User: How does a small protein grip a strip of greasy helical surface bordered by charged side chains? My target is DNA-directed RNA polymerase subunit Rpo11 from Natronomonas pharaonis.

Target sequence: MDLRVIENLETELAIEIEGEDHTFMNVLKGALLELDGVTAATYDVNPEQSGGQTEPIVTIKTDGSIDPLDALEQGASRVRDKTDAFEEAFEAAA

Starting 72-residue minibinder: SNYEIPDDVLEYGIMAYFDTDDKKELARKIRNVKKMSVEDKKKYTEKLLKGMERMKRRILKIAYLIIYKIYN

Modelled complex:
């Protein structure tokens, strides 16, 4: 997996991701959008993704109350917490 | 005993496994799980858990690598 920084601004982070299986990105997007101060979270694949000439871009925009990289860290932490909650619920039910 | 996982937890597992945020599809899948026998629910939710663990590893890896790239 190779990363290329497209934008790294106070309120916007955009990263091109090469060579990764892009499943589960709706989960990260949802977790980011749950955070206060995150105004946009997208995982865009261009119209040519099935025969693709370009790689997907993850974009995080904020309103300035949170920096996009901190938002990414908090979003990933929320994903971990929700996975742990599922495991706990599964074990308690079993 | 009743095999029961909270709806919000189950929704997240289904969303992660199928990589979809379509609310109508998620609601339908949740209803279908609730109609399953106890044994079938356990098998289905175990499959979801394995998918969620894989999803967690990938997302944490991506986040870590992005953070590392920005600072290095």
């Amino acid at each position: 997996m190779d990363l290329r920084v497209i934008e790294n601004l106070e309120t916007e982070l955009a990263i091109e991701i090469e060579g990764e299986d892009h499943t589960f990105m709706n989960v990260l997007k949802g977790a980011l959008l749950e955070l206060d101060g995150v105004t946009a979270a997208t995982y865009d694949v261009n119209p040519e993704q099935s025969g693709g000439q370009t790689e997907p871009i993850v974009t995080i925009k904020t309103d300035g109350s949170i920096d996009p990289l901190d938002a990414l860290e908090q979003g990933a932490s929320r994903v971990r917490d929700k996975t742990d909650a599922f495991e706990e619920a599964f074990e308690a039910a079993a | 005993s009743n095999y029961e996982i909270p709806d919000d937890v189950l929704e997240y597992g289904i969303m992660a496994y199928f990589d979809t945020d379509d609310k109508k599809e998620l609601a339908r899948k949740i209803r279908n799980v609730k109609k399953m026998s106890v044994e079938d629910k356990k098998k289905y939710t175990e499959k979801l858990l394995k998918g969620m663990e894989r999803m967690k590893r990938r997302i944490l890896k991506i986040a870590y690598l992005i953070i590392y790239k920005i600072y290095n």

Advisor: It has to cover nonpolar surface without burying unpaired charges. All structures and binding outcomes here are computational estimates, and none has been measured. Each step is compared with the parent, the best design so far. Swapped residues are the binder's, and the residues they touch are the target's.

User: Binder Y3 rests on target F90, A93 and A94, D19 hydrogen-bonds to F24 and N26, and K56 pairs with D84. Would you expect Y3L, D19L and K56I to loosen the hold?

Advisor: Yes, the predicted hold loosens greatly. No reliable bound arrangement emerges, so the new contacts are unknown. Replacing charged interface residues with greasy ones may contribute.

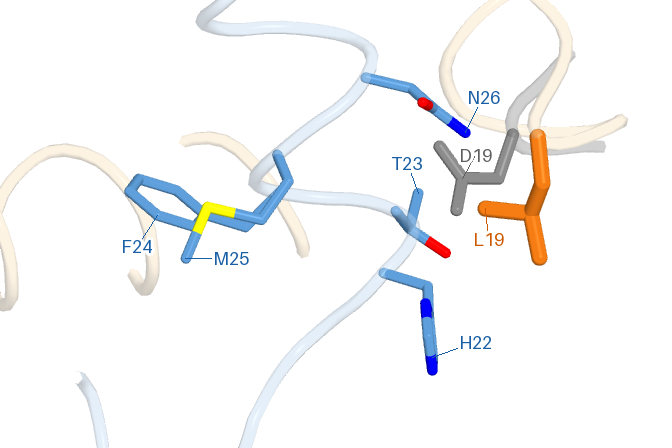
D19L near target T23, F24 and N26, with the old side chain gray, the new one orange and target residues blue. The close-ups each come from a single predicted structure, whose polar contacts are dashed; the text follows the consensus of the predictions, so the two can differ.

User: Binder Y12 touches V27 and K82, and I66 touches L3, I15 and L72. If a variant with Y3F, Y12F and I66L were built, would it beat the parent?

Advisor: Probably not; it is predicted to fall short. Both rings keep their partners and L66 adds L13 and L69, so local contacts don't explain it. Elsewhere, binder D19 loses target F24.

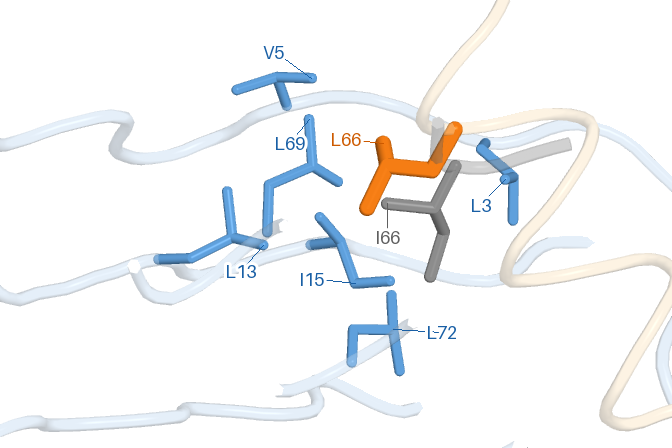
I66L among target L3, L13, I15, L69 and L72.

User: Binder A16 grazes F24 and V27, E46 lies against F90, and R54 against F24. After A16L, E46V and R54M, how well does it bind?

Advisor: Far less well, by prediction. L16 meets V27 and V46 keeps F90, but M54 has no lasting partner. Binder D19 also leaves target F24, so reduced coverage of that ring may matter.

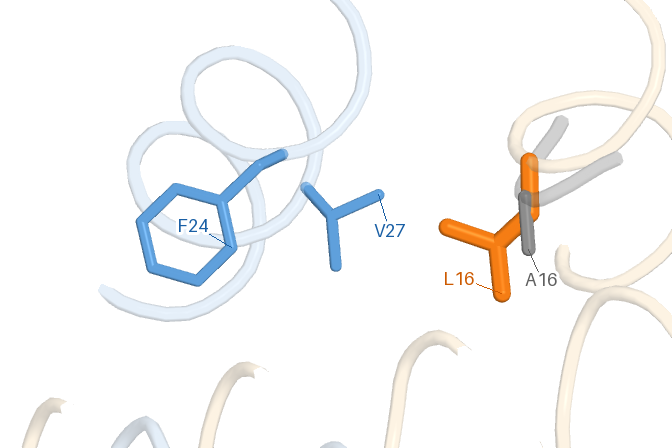
A16L beside target F24 and V27.

User: Binder M55 covers F24, V27 and V79, and I67 touches L69. Would Y12F, M55F and I67K weaken the grip?

Advisor: Yes, the modelled grip is much weaker. F12 keeps its neighbors, F55 trades V79 for T23, and K67 only brushes E73. A rigid ring may fit less well than flexible methionine, and lysine gives up a nonpolar contact.

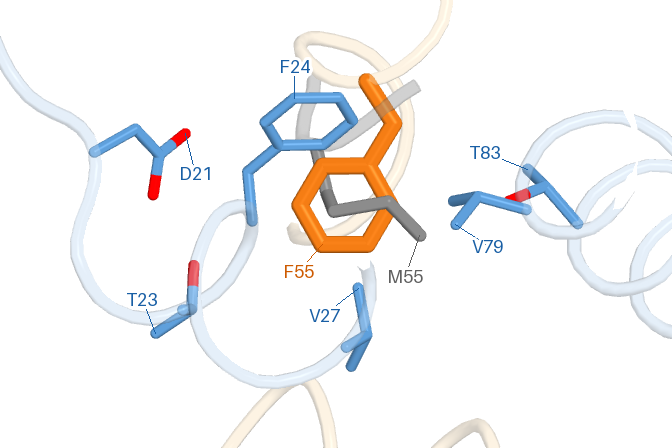
M55F with target T23, F24, V27 and V79.

User: In the binder's third helix, M52 touches T83 and F86, A63 touches L72, and Y71 touches L69. Would a variant with M52V, A63L and Y71R outdo the parent?

Advisor: Most likely, yes. It is predicted to bind better and becomes the parent. V52 keeps the same partners, L63 lies against A76, S77 and R80, and R71 retains L69 while forming salt bridges to D70 and E73. Arginine plausibly suits a greasy spot edged with acids, though this step doesn't isolate it.

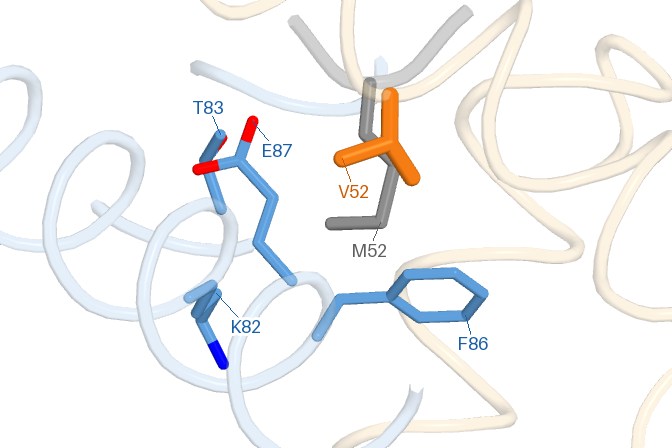
M52V beside target T83 and F86.

User: In this parent, G13 skims F86, K61 touches M1, and K69 bonds to D2 and the L3 backbone. How is binding after G13Y, K61I and K69F?

Advisor: It is expected to be much poorer. Y13 gains hydrogen bonds to K82 and T83, and I61 keeps M1, but F69 finds no stable contact. Losing lysine's polar bonds, or crowding the space glycine leaves, may outweigh the gains.

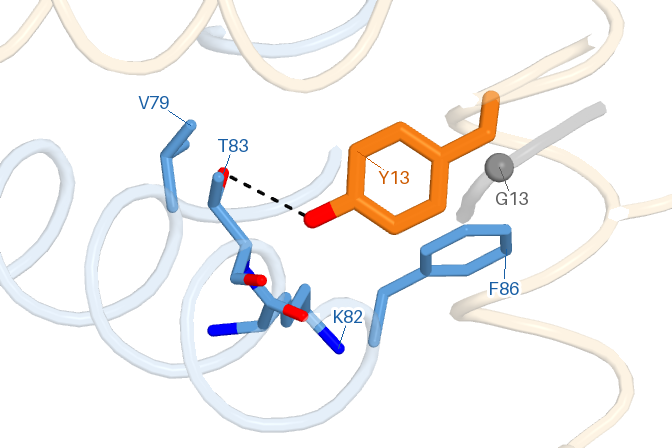
G13Y against target K82, T83 and F86.

User: Binder V9 touches A85 and F86, E53 sits near the like-charged E87, and R71 bridges to D70 and E73. Do you expect V9I, E53R and R71N to loosen things?

Advisor: Yes, the computed hold loosens. I9 keeps its partners and R53 pairs with E87, but N71 disengages. The lost salt bridges at the helix end probably cost more than the new pairing returns.

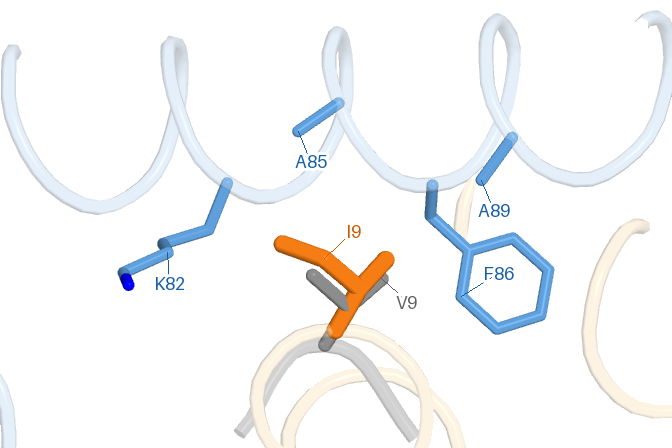
V9I near target A85 and F86.

User: Binder Y12 now touches V27, V79 and K82 and hydrogen-bonds to T83, while K56 pairs with E87. Would Y12M with K56Y beat the parent?

Advisor: Probably not; the prediction falls far short. M12 loses T83, and Y56 moves to V79 and R80 with no salt bridge. The missing ring at 12, the missing charge at 56, or both could be responsible.

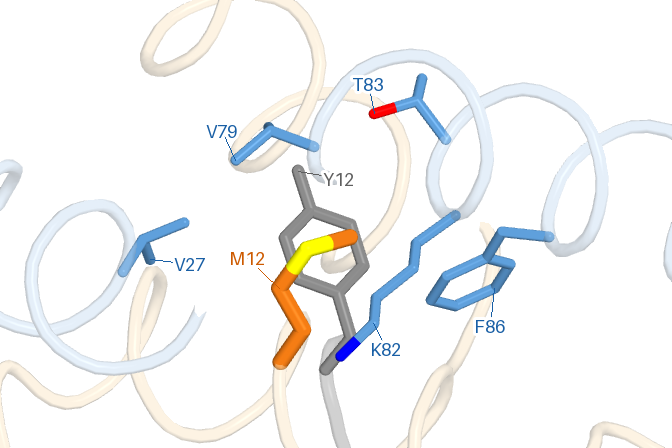
Y12M among target V27, V79, K82 and T83.

User: Binder G13 lies near F86, M15 touches V27, and D19 now hydrogen-bonds to T23. After G13Y, M15Q and D19L, how well does it bind?

Advisor: Much less well, the predictions say. Y13 reaches T83 and F86, Q15 shifts to N26, and L19 scarcely meets N26. G13Y and D19L each recur in a large loss, suggesting that these bulky replacements fit poorly, though neither is tested alone.

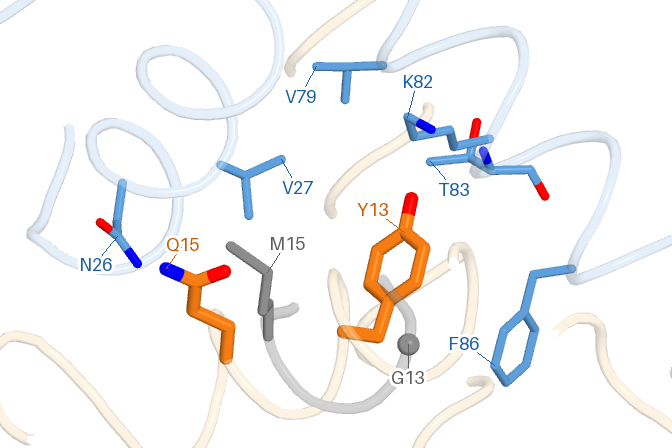
G13Y and M15Q with target N26, V27, T83 and F86.

User: Binder L65 lies along M1, D2 and L3, and R71 holds L69, D70 and E73. Would L65H and R71H slacken the hold?

Advisor: Yes, the predicted drop is large. H65 keeps L3 and hydrogen-bonds to the M1 backbone, but H71 hardly reaches L69 and D70. Histidine, shorter and mostly neutral, seems a poor substitute for arginine beside acids.

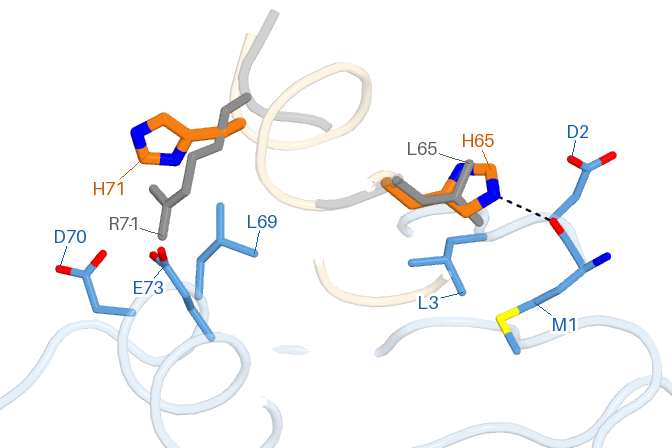
L65H and R71H with target M1, L3, L69, D70 and E73.

User: Binder L60 leans on R80, and I62 on M1, L3 and F24. Assuming L60D and I62E were built in, would that beat the parent?

Advisor: Probably not; computed binding is weaker. D60 forms a salt bridge with R80, but E62 keeps only M1. A carboxylate is costly to strip of water, so it likely avoids the greasy pocket.

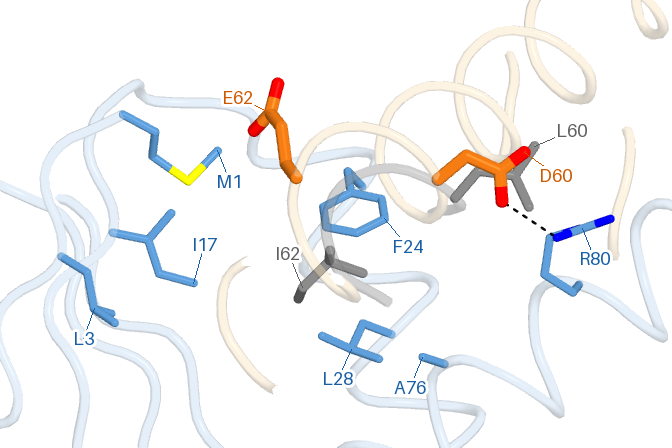
I62E and L60D with target M1, L3, F24 and R80.

User: Binder A16 just reaches T23 and V27, while M55 covers T23, F24 and V27. How does it bind after A16L and M55A?

Advisor: Far worse, according to the prediction. L16 makes only glancing contact with V27 and T83, and A55 has no consistent partner. Alanine is probably too short to cover this patch, though A16L may share the blame.

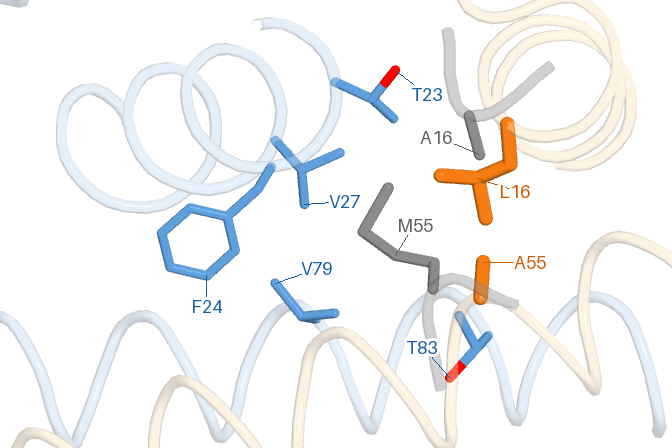
M55A and A16L near target T23, F24, V27 and T83.

User: Binder L49 touches F86 and F90, and I62 still touches M1, L3 and F24. Would you expect L49F and I62L to loosen the grip?

Advisor: Yes, the modelled grip loosens. F49 adds E87 and L62 adds L28 and A76, so their contacts don't explain the decline. Binder I5, V9 and Y12 each lose some contact, which may reflect a shifted fit.

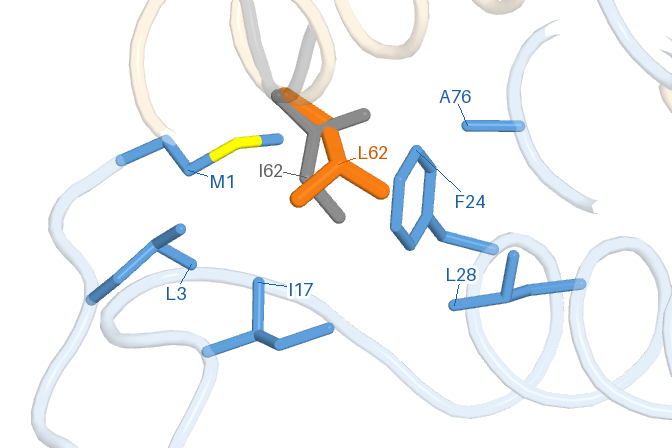
I62L among target M1, L3, F24, L28 and A76.

User: Binder Y12 hydrogen-bonds to T83, and D19 touches H22 and bonds to T23. Would a variant with Y12F and D19G bind better than the parent?

Advisor: Most likely, yes. Predicted binding improves, and both swaps carry forward. F12 keeps V27, V79, K82 and T83 without the hydrogen bond, and the G19 backbone bonds to N26. Glycine may let the loop settle in a way that aspartate and leucine don't. Y12F also appears in losing steps, so its share is uncertain.

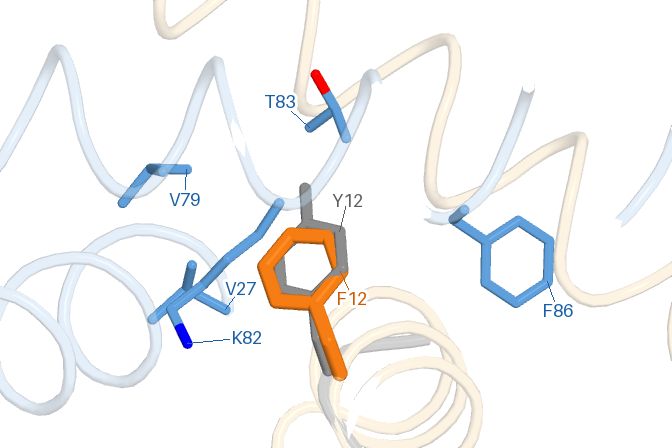
Y12F against target V27, V79, K82 and T83.

User: Binder L49 now touches F86, E87 and F90, R58 pairs with target E20 and D21, and I62 touches M1, L3 and F24. After L49I, R58N and I62F, how well does it bind?

Advisor: About as well as before, by prediction, so the parent stays. I49 keeps its partners, N58 trades the salt bridges for a hydrogen bond to E20, and F62 extends to I17, L28, L72 and A76. A fuller pocket may offset the lost charge pairing.

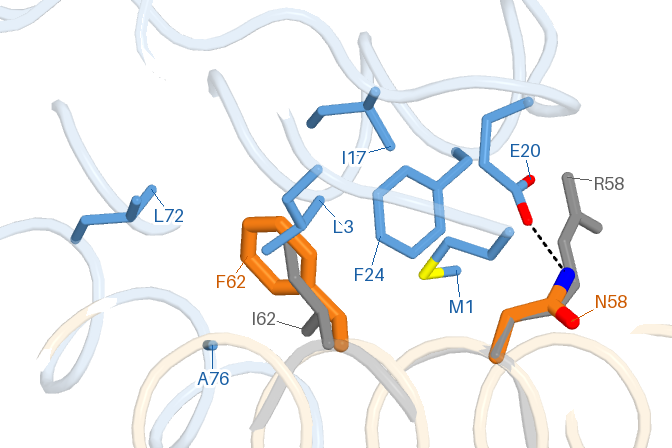
I62F and R58N with target I17, E20, F24, L72 and A76.

User: Binder I5 touches A89, E53 still faces E87, and I62 has the same neighbors. Would I5L, E53R and I62F loosen the hold?

Advisor: No, the predicted hold tightens slightly, making this the parent. L5 adds F86, R53 turns repulsion from E87 into a salt bridge, and F62 again reaches I17, L28, L72 and A76, now with binder R58 intact. Any of these could supply the small gain.

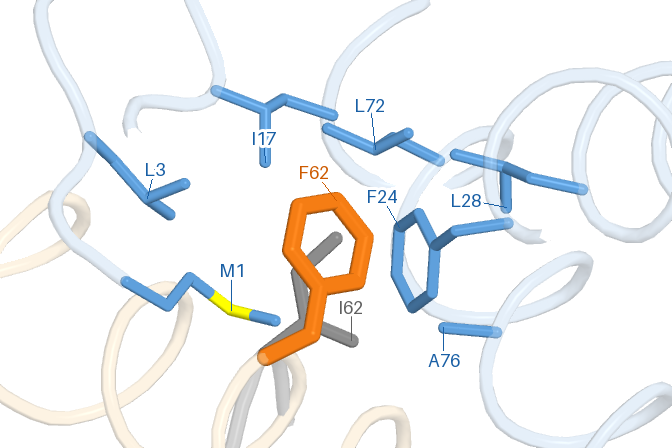
I62F surrounded by target M1, L3, I17, F24, L28, L72 and A76.

User: Which design ranks highest overall?

Advisor: That last parent, which is predicted to bind far better than the start. It carries I5L, Y12F, D19G, M52V, E53R, I62F, A63L and Y71R.

Its sequence: SNYELPDDVLEFGIMAYFGTDDKKELARKIRNVKKMSVEDKKKYTEKLLKGVRRMKRRILKFLYLIIYKIRN

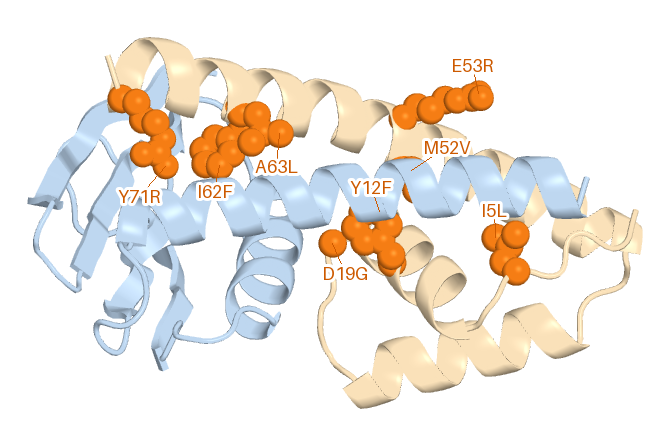
The final complex, with the target pale blue, the binder pale orange and side chains that differ from the start as orange spheres.

User: What does this target want from a binder?

Advisor: The predictions favor a long nonpolar face with matched charges along its edges, though grouped swaps make each preference an inference. That face has phenylalanine at binder 62 in the pocket around target L3, F24 and L28, methionine at 55 over F24 and V27, and an aromatic ring at 12 near V79 and K82. Aliphatic side chains at binder 5, 9, 49 and 52 cover target F86, and leucine at 63 meets A76.

At the edges, they favor positive side chains facing the target's acids: binder R71 with D70 and E73, K69 with D2, R58 with E20 and D21, and R53 and K56 with E87. Glycine suits the loop at binder 19.

They disfavor designs with bulky replacements at binder 13 or 16, leucine at 19, alanine or phenylalanine at 55, an acid at 62, or lost positive charge at 56, 69 or 71. Extra contacts at one position are not enough if the rest of the interface gives way.